Designing a minibinder against a Mucilaginibacter glyoxalase-family enzyme

Target sequence: MKIDRIDHLVLTVKDIDATCTFYTSILGMELETFGEGRKALKFGNQKLNLHQKGKEFEPKAYTPTPGAIDICFITTDNIEQLKAELENKNIQTQGIFERTGATGKIRSIYFRDPDQNLIEVSNYL

Starting binder sequence: EDVKEYFLVIEYDEDGNQKMYVISEEDLSDEEIEALEEAIEEGGAEGIHILKISFDKRKGKATLLAASAQ

Modelled complex:
Amino acid sequence: MKIDRIDHLVLTVKDIDATCTFYTSILGMELETFGEGRKALKFGNQKLNLHQKGKEFEPKAYTPTPGAIDICFITTDNIEQLKAELENKNIQTQGIFERTGATGKIRSIYFRDPDQNLIEVSNYL
Amino acid sequence: EDVKEYFLVIEYDEDGNQKMYVISEEDLSDEEIEALEEAIEEGGAEGIHILKISFDKRKGKATLLAASAQ
């Protein structure tokens, strides 16, 4: 078996509308409605599929839990400018920190989404 | 119309714990809308911050219309 890439992840969320609003307006993701009304948030060549807590689609994670996700997104936008933009919208950030990414060093900021998932946004050095 | 408007509310308690939720404009009275828009212009309240967002359902994209800025 040879894995090429992550195609998608599933977030289980308390409030799908709050998540969609946050990820589209703050992270600039695109909302897709697919199947019989399922929601996904698209970015690059990946997506985040959304499950409403307590109404998850099968098959599902064994313990689908709002707030359990810790994910790093890579951007080519300037991370210092993004930190200032987030804080101007009163989204508290931690950072900037240097971290080890999958293929090299990254500079990262951290903030929280509506379910308190940890979001890291980073530039490669 | 495929465009809807929302308020994203961000609250921080005294310990810095975040609560975030959305309110659809269509679920509000005109008086409630005016109160939220006035709160945005006044810079929000202590520990309460509000963003007004336009969402295009057809494109799946949002635009920030206003923010309770510092």

The target is a catechol 2,3-dioxygenase-like lactoylglutathione lyase family enzyme. The site takes in its helical residues between D17 and I26, the strand at L31, a helix end and loop from E87 to Q92, and the turn from R112 to Q116. The 70-residue binder meets it mainly with four strands. Every structure and outcome here is computed rather than measured. Each round is compared with the working design, initially the starting binder, and mutations always name binder residues.

1. Q: Is tighter or looser binding predicted after H49Q? A: Looser. H49, on the binder's third strand, rests against target N90 and hydrogen-bonds to it. Glutamine lies against target K89 and N90 but bonds to the backbone of N88 instead, apparently a poor exchange.

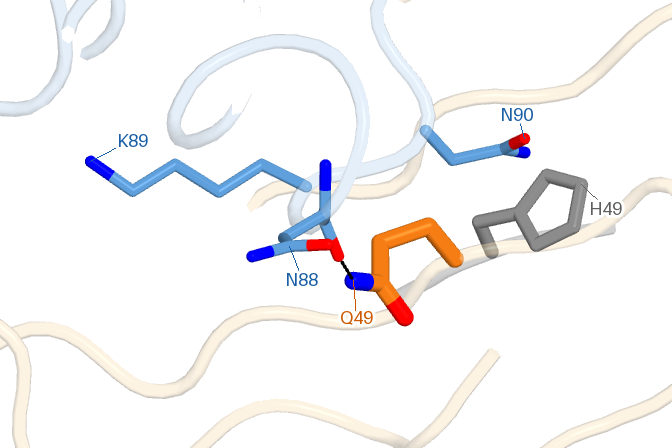
H49Q beside target N88, K89 and N90, with the old side chain gray, the new one orange and target residues blue. Here and below, any dashes link polar atoms that lie close in one sampled model; only those that persist from model to model count as bonds in the text.

2. Q: Characterise the predicted effect of F55Y on binding. A: Unfavourable: binding suffers. F55, also on the third strand, contacts target T24 and L31, whereas tyrosine keeps only L31. The added hydroxyl finds no hydrogen-bond partner on the target and may nudge the ring away from T24.

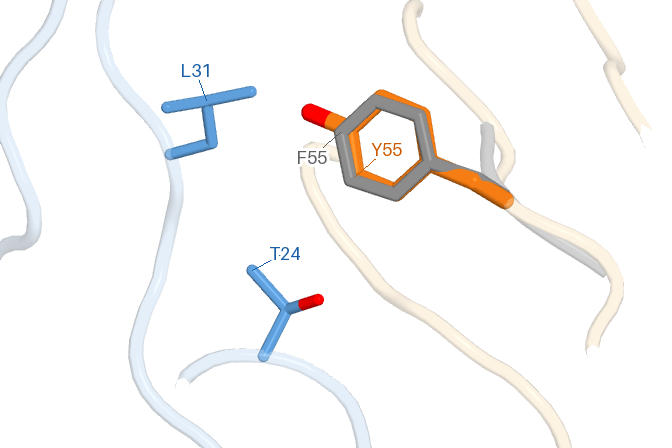
F55Y with target T24 and L31.

3. Q: Is the L51E variant expected to enhance binding? A: No, it is expected to reduce it greatly. Third-strand L51 lies against target K89, and with glutamate no reliable complex emerges. An acid beside a lysine looks attractive, but this position probably needs nonpolar contact with the hydrocarbon part of the lysine.

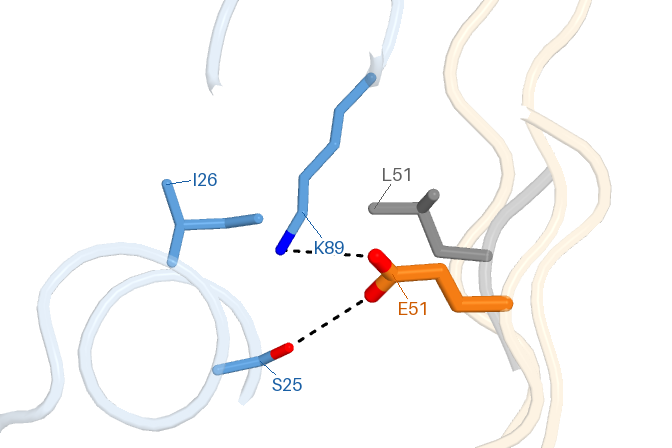
L51E near target S25, I26 and K89.

4. Q: Suppose Y12F were present. Would the model show a poorer binder? A: Yes, a poorer one. Y12, on the first strand, leans on target Q92 and hydrogen-bonds to the backbone of N90 and Q92. Phenylalanine keeps the Q92 contact but has no hydroxyl for those bonds. Binder Q18 also loses its bond to the backbone of target D113.

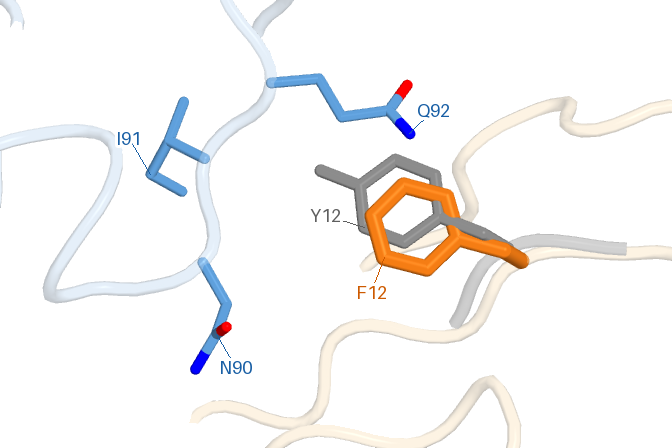
Y12F alongside target N90, I91 and Q92.

5. Q: Does Q70R make predicted binding tighter or looser? A: Neither, really. Q70, at the binder's C-terminus, only grazes target N90, and arginine makes no lasting contact. There seems little to lose at this edge, and the working design keeps glutamine.

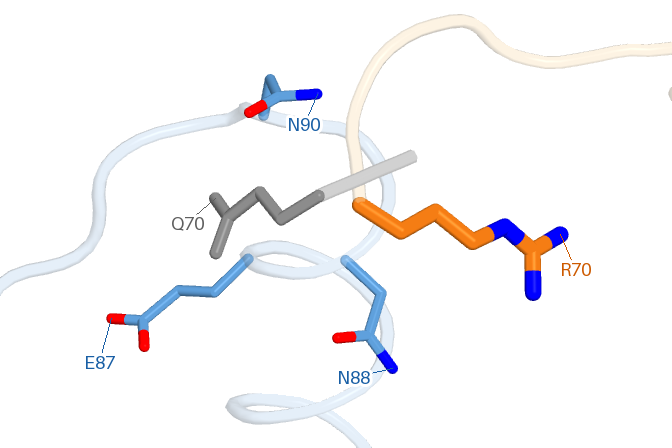
Q70R with target E87, N88 and N90.

6. Q: Characterise the computed effect of I10Y. A: Strongly unfavourable: binding suffers badly. First-strand I10 sits just within reach of target K89, N90 and I91. With tyrosine, the binder cannot be placed with confidence. Light contact need not mean spare room, and the large ring may crowd this loop.

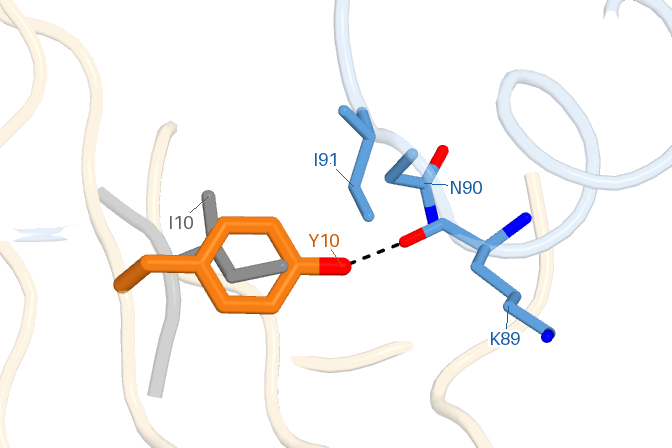
I10Y facing target K89, N90 and I91.

7. Q: Does the Y6F variant enhance predicted binding? A: No, it reduces it. At this first-strand position, tyrosine and phenylalanine alike only brush target T21. The contacts do not explain why removing the hydroxyl matters.

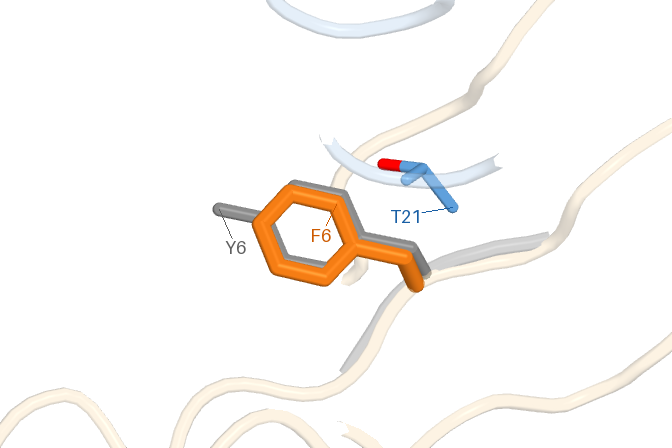
Y6F next to target T21.

8. Q: Suppose H49K were present. Would the design be expected to bind more poorly? A: Yes, far more poorly. Histidine's contact with target N90 gives way to an uncertain binding arrangement. Lysine may be repelled by nearby target K89. Neither it nor glutamine has a compact, rigid ring, which may be what suits this spot.

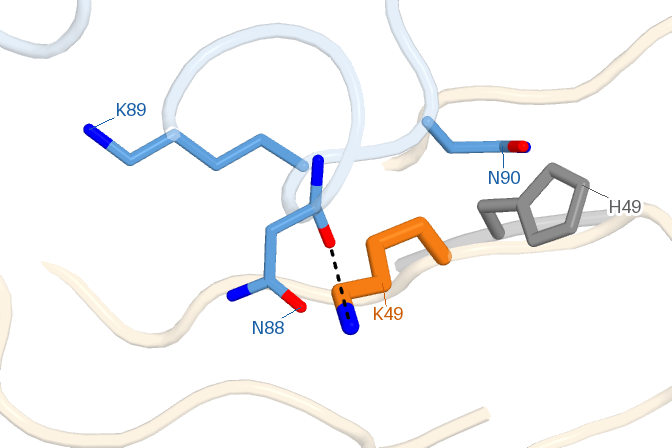
H49K beside target N88, K89 and N90.

9. Q: Tighter or looser modelled binding after M20I? A: Looser. On the second strand, both residues contact target F22 and P114, but the surroundings shift. Binder Y6 gains contact with target T21, binder I10 with N90, and binder Q18 bonds to the N90 backbone. Meanwhile, binder Y12 loses its bonds to the target backbone, and Q18 its bond to D113. Branched isoleucine may seat the strands less well than flexible methionine.

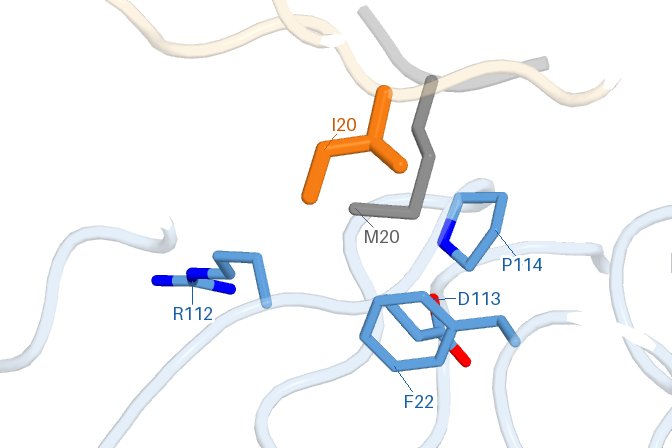
M20I among target F22, R112, D113 and P114.

10. Q: Characterise the effect of V22R on predicted binding. A: Favourable: binding improves. Second-strand V22 touches target D17, A18 and T21. Arginine lies along D17 and T21, forming a salt bridge with the first and a hydrogen bond with the second, while binder L8 gains contact with target F22. Its charged tip appears to use polar groups that valine cannot. V22R enters the working design.

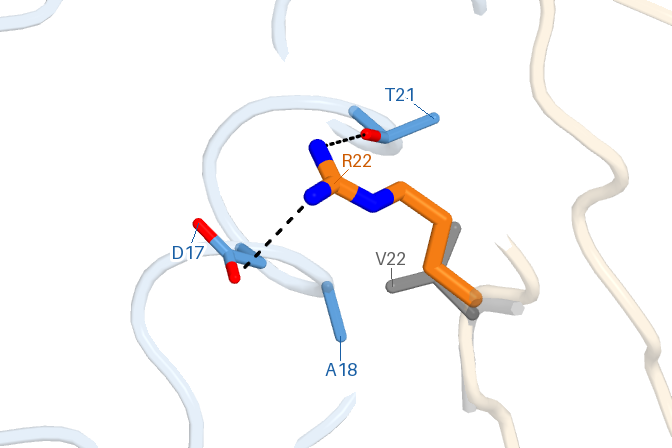
V22R with target D17, A18 and T21.

11. Q: Is the L64V variant predicted to enhance binding? A: Yes, it is. L64, on the fourth strand, contacts target K89. Valine keeps that contact and adds target S25, and binder I53 now reaches target T21. The smaller side chain probably lets the sheet settle closer to the helix. The working design now carries V22R+L64V.

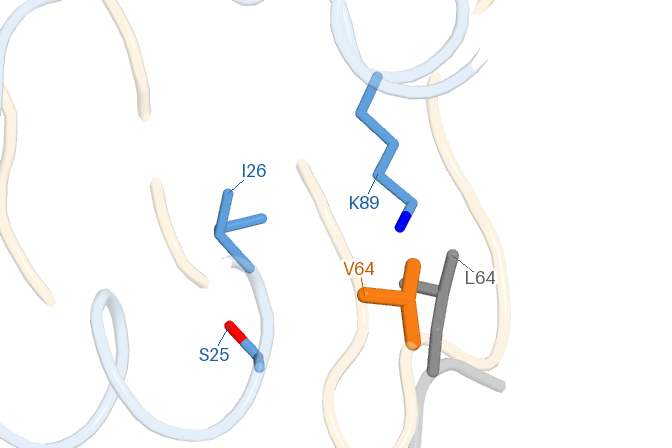
L64V near target S25, I26 and K89.

12. Q: Suppose R22K were present. Would predicted binding be poorer? A: Yes, poorer. Arginine in the working design spans target D17, A18 and T21. Lysine touches only D17, with neither the salt bridge nor the hydrogen bond. Binder Y6 and L8 gain contact with target T21, and binder K61 bonds to the backbone of target G28, but L8 loses target F22 and binder I53 loses T21. Positive charge alone seems insufficient.

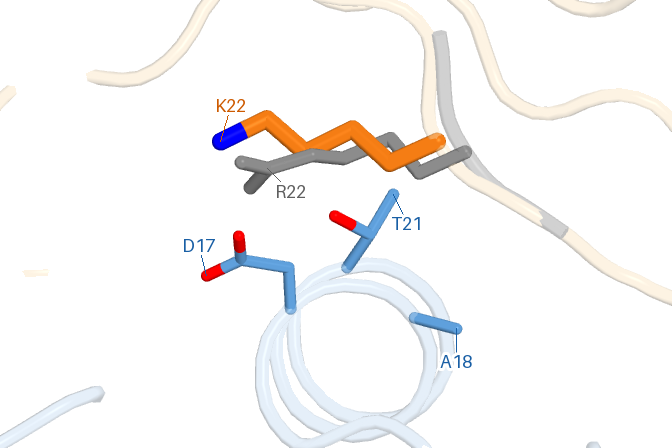
R22K beside target D17, A18 and T21.

13. Q: Is binding computed to be tighter or looser after L8Q? A: Much looser. First-strand L8 nestles against target F22, and the glutamine variant yields no trustworthy complex. Burying a polar amide against an aromatic ring is likely to be costly.

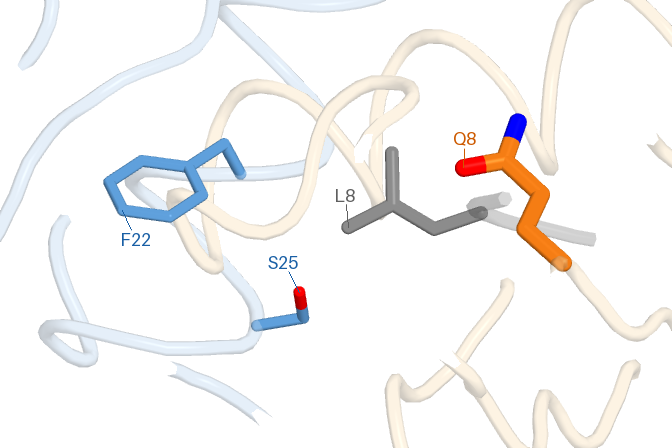
L8Q, with the variant laid onto the earlier design's pose, near target F22 and S25.

14. Q: Characterise the predicted effect of L51E now that V22R+L64V is in place. A: Strongly unfavourable, as in round 3. Leucine still lies against target K89, and glutamate again leaves the binder's placement unresolved. The gains elsewhere do not appear to offset a charge here.

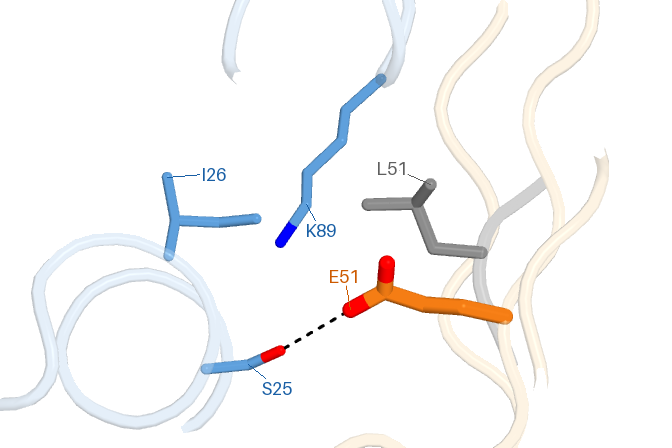
L51E with target S25, I26 and K89.

15. Q: Does the Y12Q variant enhance modelled binding? A: No, it reduces it. Glutamine just skims target Q92 and makes none of tyrosine's bonds to the backbone of N90 and Q92. Binder Q18 also loses a bond to the backbone of target R112. Glutamine can hydrogen-bond, but probably lacks the reach.

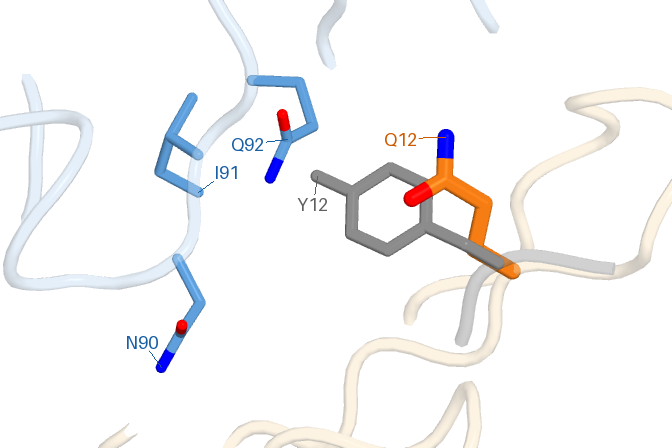
Y12Q facing target N90, I91 and Q92.

16. Q: Suppose R22Q were present. Would a poorer binder be predicted? A: Yes, a far poorer one. Glutamine keeps contact with target D17, A18 and T21, and even the T21 hydrogen bond, but cannot form the salt bridge. Binder Q18 loses its bond to target R112, and binder I53 its contact with T21. The missing salt bridge probably matters, though lysine lacks it too, and the contacts leave the size of this drop unexplained.

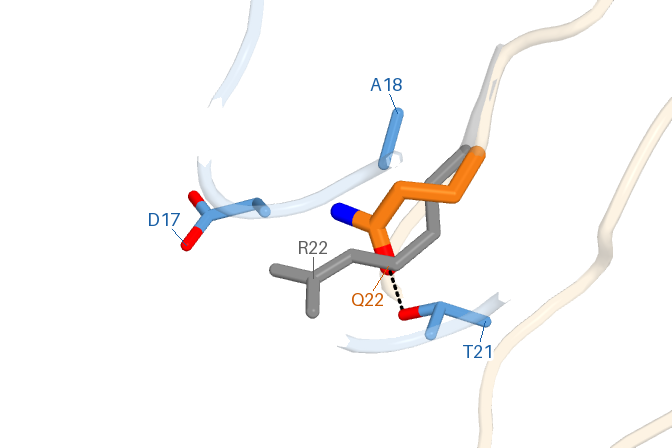
R22Q with target D17, A18 and T21.

17. Q: Tighter or looser expected binding after A62L? A: Much looser. Fourth-strand A62 fits against target T24 and S25, and with leucine no dependable arrangement is found. The gap between sheet and helix presumably has room for little more than a methyl group.

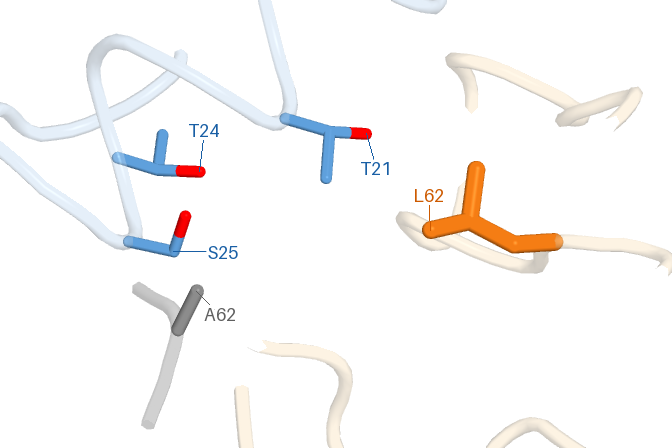
A62L, with the variant laid onto the earlier design's pose, near target T21, T24 and S25.

18. Q: Characterise the modelled effect of Y12T. A: Unfavourable: binding suffers. Threonine hardly reaches target Q92, and tyrosine's bonds to the target backbone disappear. Binder Q18 trades its bonds to the backbone of target R112 and D113 for ones to N90 and Q92, while binder L8 replaces I53 against target T21. Together, the variants at position 12 suggest that both the ring's length and its hydroxyl count.

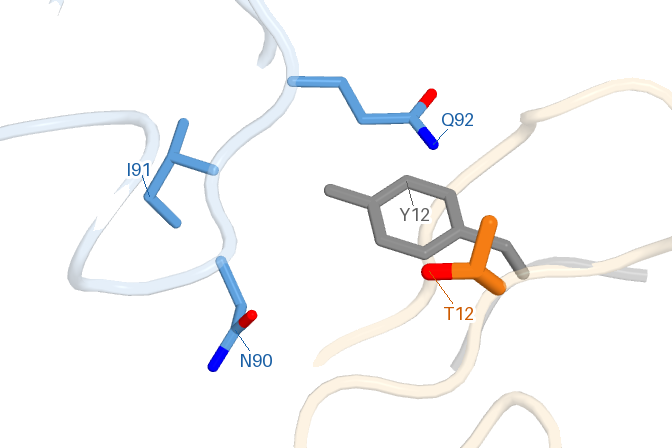
Y12T alongside target N90, I91 and Q92.

19. Q: Is the R22T variant expected to enhance binding? A: No, it is expected to reduce it. Threonine touches target A18 and T21 but loses D17 and the T21 hydrogen bond. Binder L8 also parts from target F22, and binder V64 from K89. Like every alternative tried here, it lacks arginine's salt bridge.

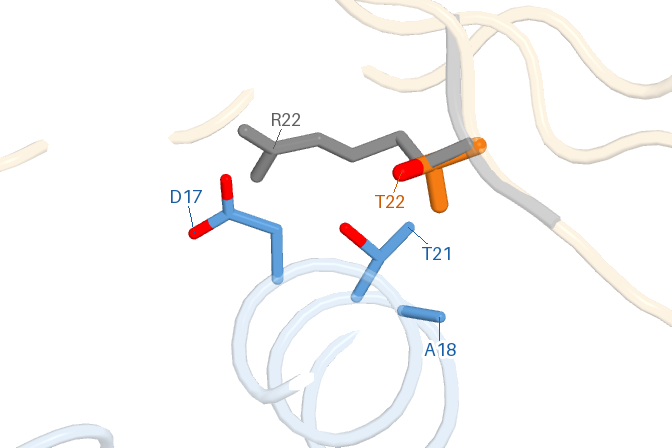
R22T next to target D17, A18 and T21.

The best design overall carries V22R+L64V. It is predicted to bind far better than the starting binder, and its interface is modelled with confidence.

Final binder sequence: EDVKEYFLVIEYDEDGNQKMYRISEEDLSDEEIEALEEAIEEGGAEGIHILKISFDKRKGKATVLAASAQ

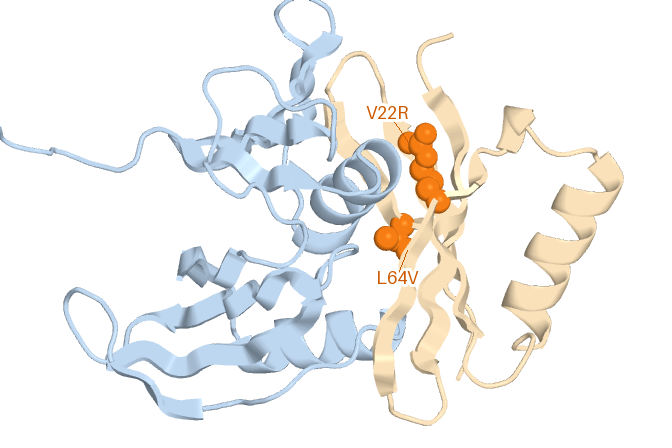
The whole final complex, with the target pale blue, the binder pale orange and side chains that differ from the start as orange spheres.

What does this target want from a binder? The predictions favour a close-fitting, mostly nonpolar sheet with specific polar contacts around it. In the middle, they favour binder L8 against target F22, flexible M20 against F22 and P114, L51 against K89, and F55 against L31. Facing the helix at target T24 and S25, they prefer small side chains, with alanine at binder position 62 and valine at 64.

Among polar contacts, they favour arginine at binder position 22 to engage target D17 and T21, tyrosine at 12 to reach the backbone of N90 and Q92, and histidine at 49 beside N90. The modelled interface also uses hydrogen bonds from binder Q18 to the target's R112 to Q116 turn, and from the backbones of binder G60 and S68 to target L31 and N90 respectively, though these positions were not varied.

The predictions weigh most heavily against glutamine at binder positions 8 and 22, glutamate at 51, lysine at 49, and extra bulk at 10 or 62. They also disfavour seemingly mild swaps such as Y6F, Y12F, M20I and F55Y, while position 70 appears to tolerate arginine without benefit.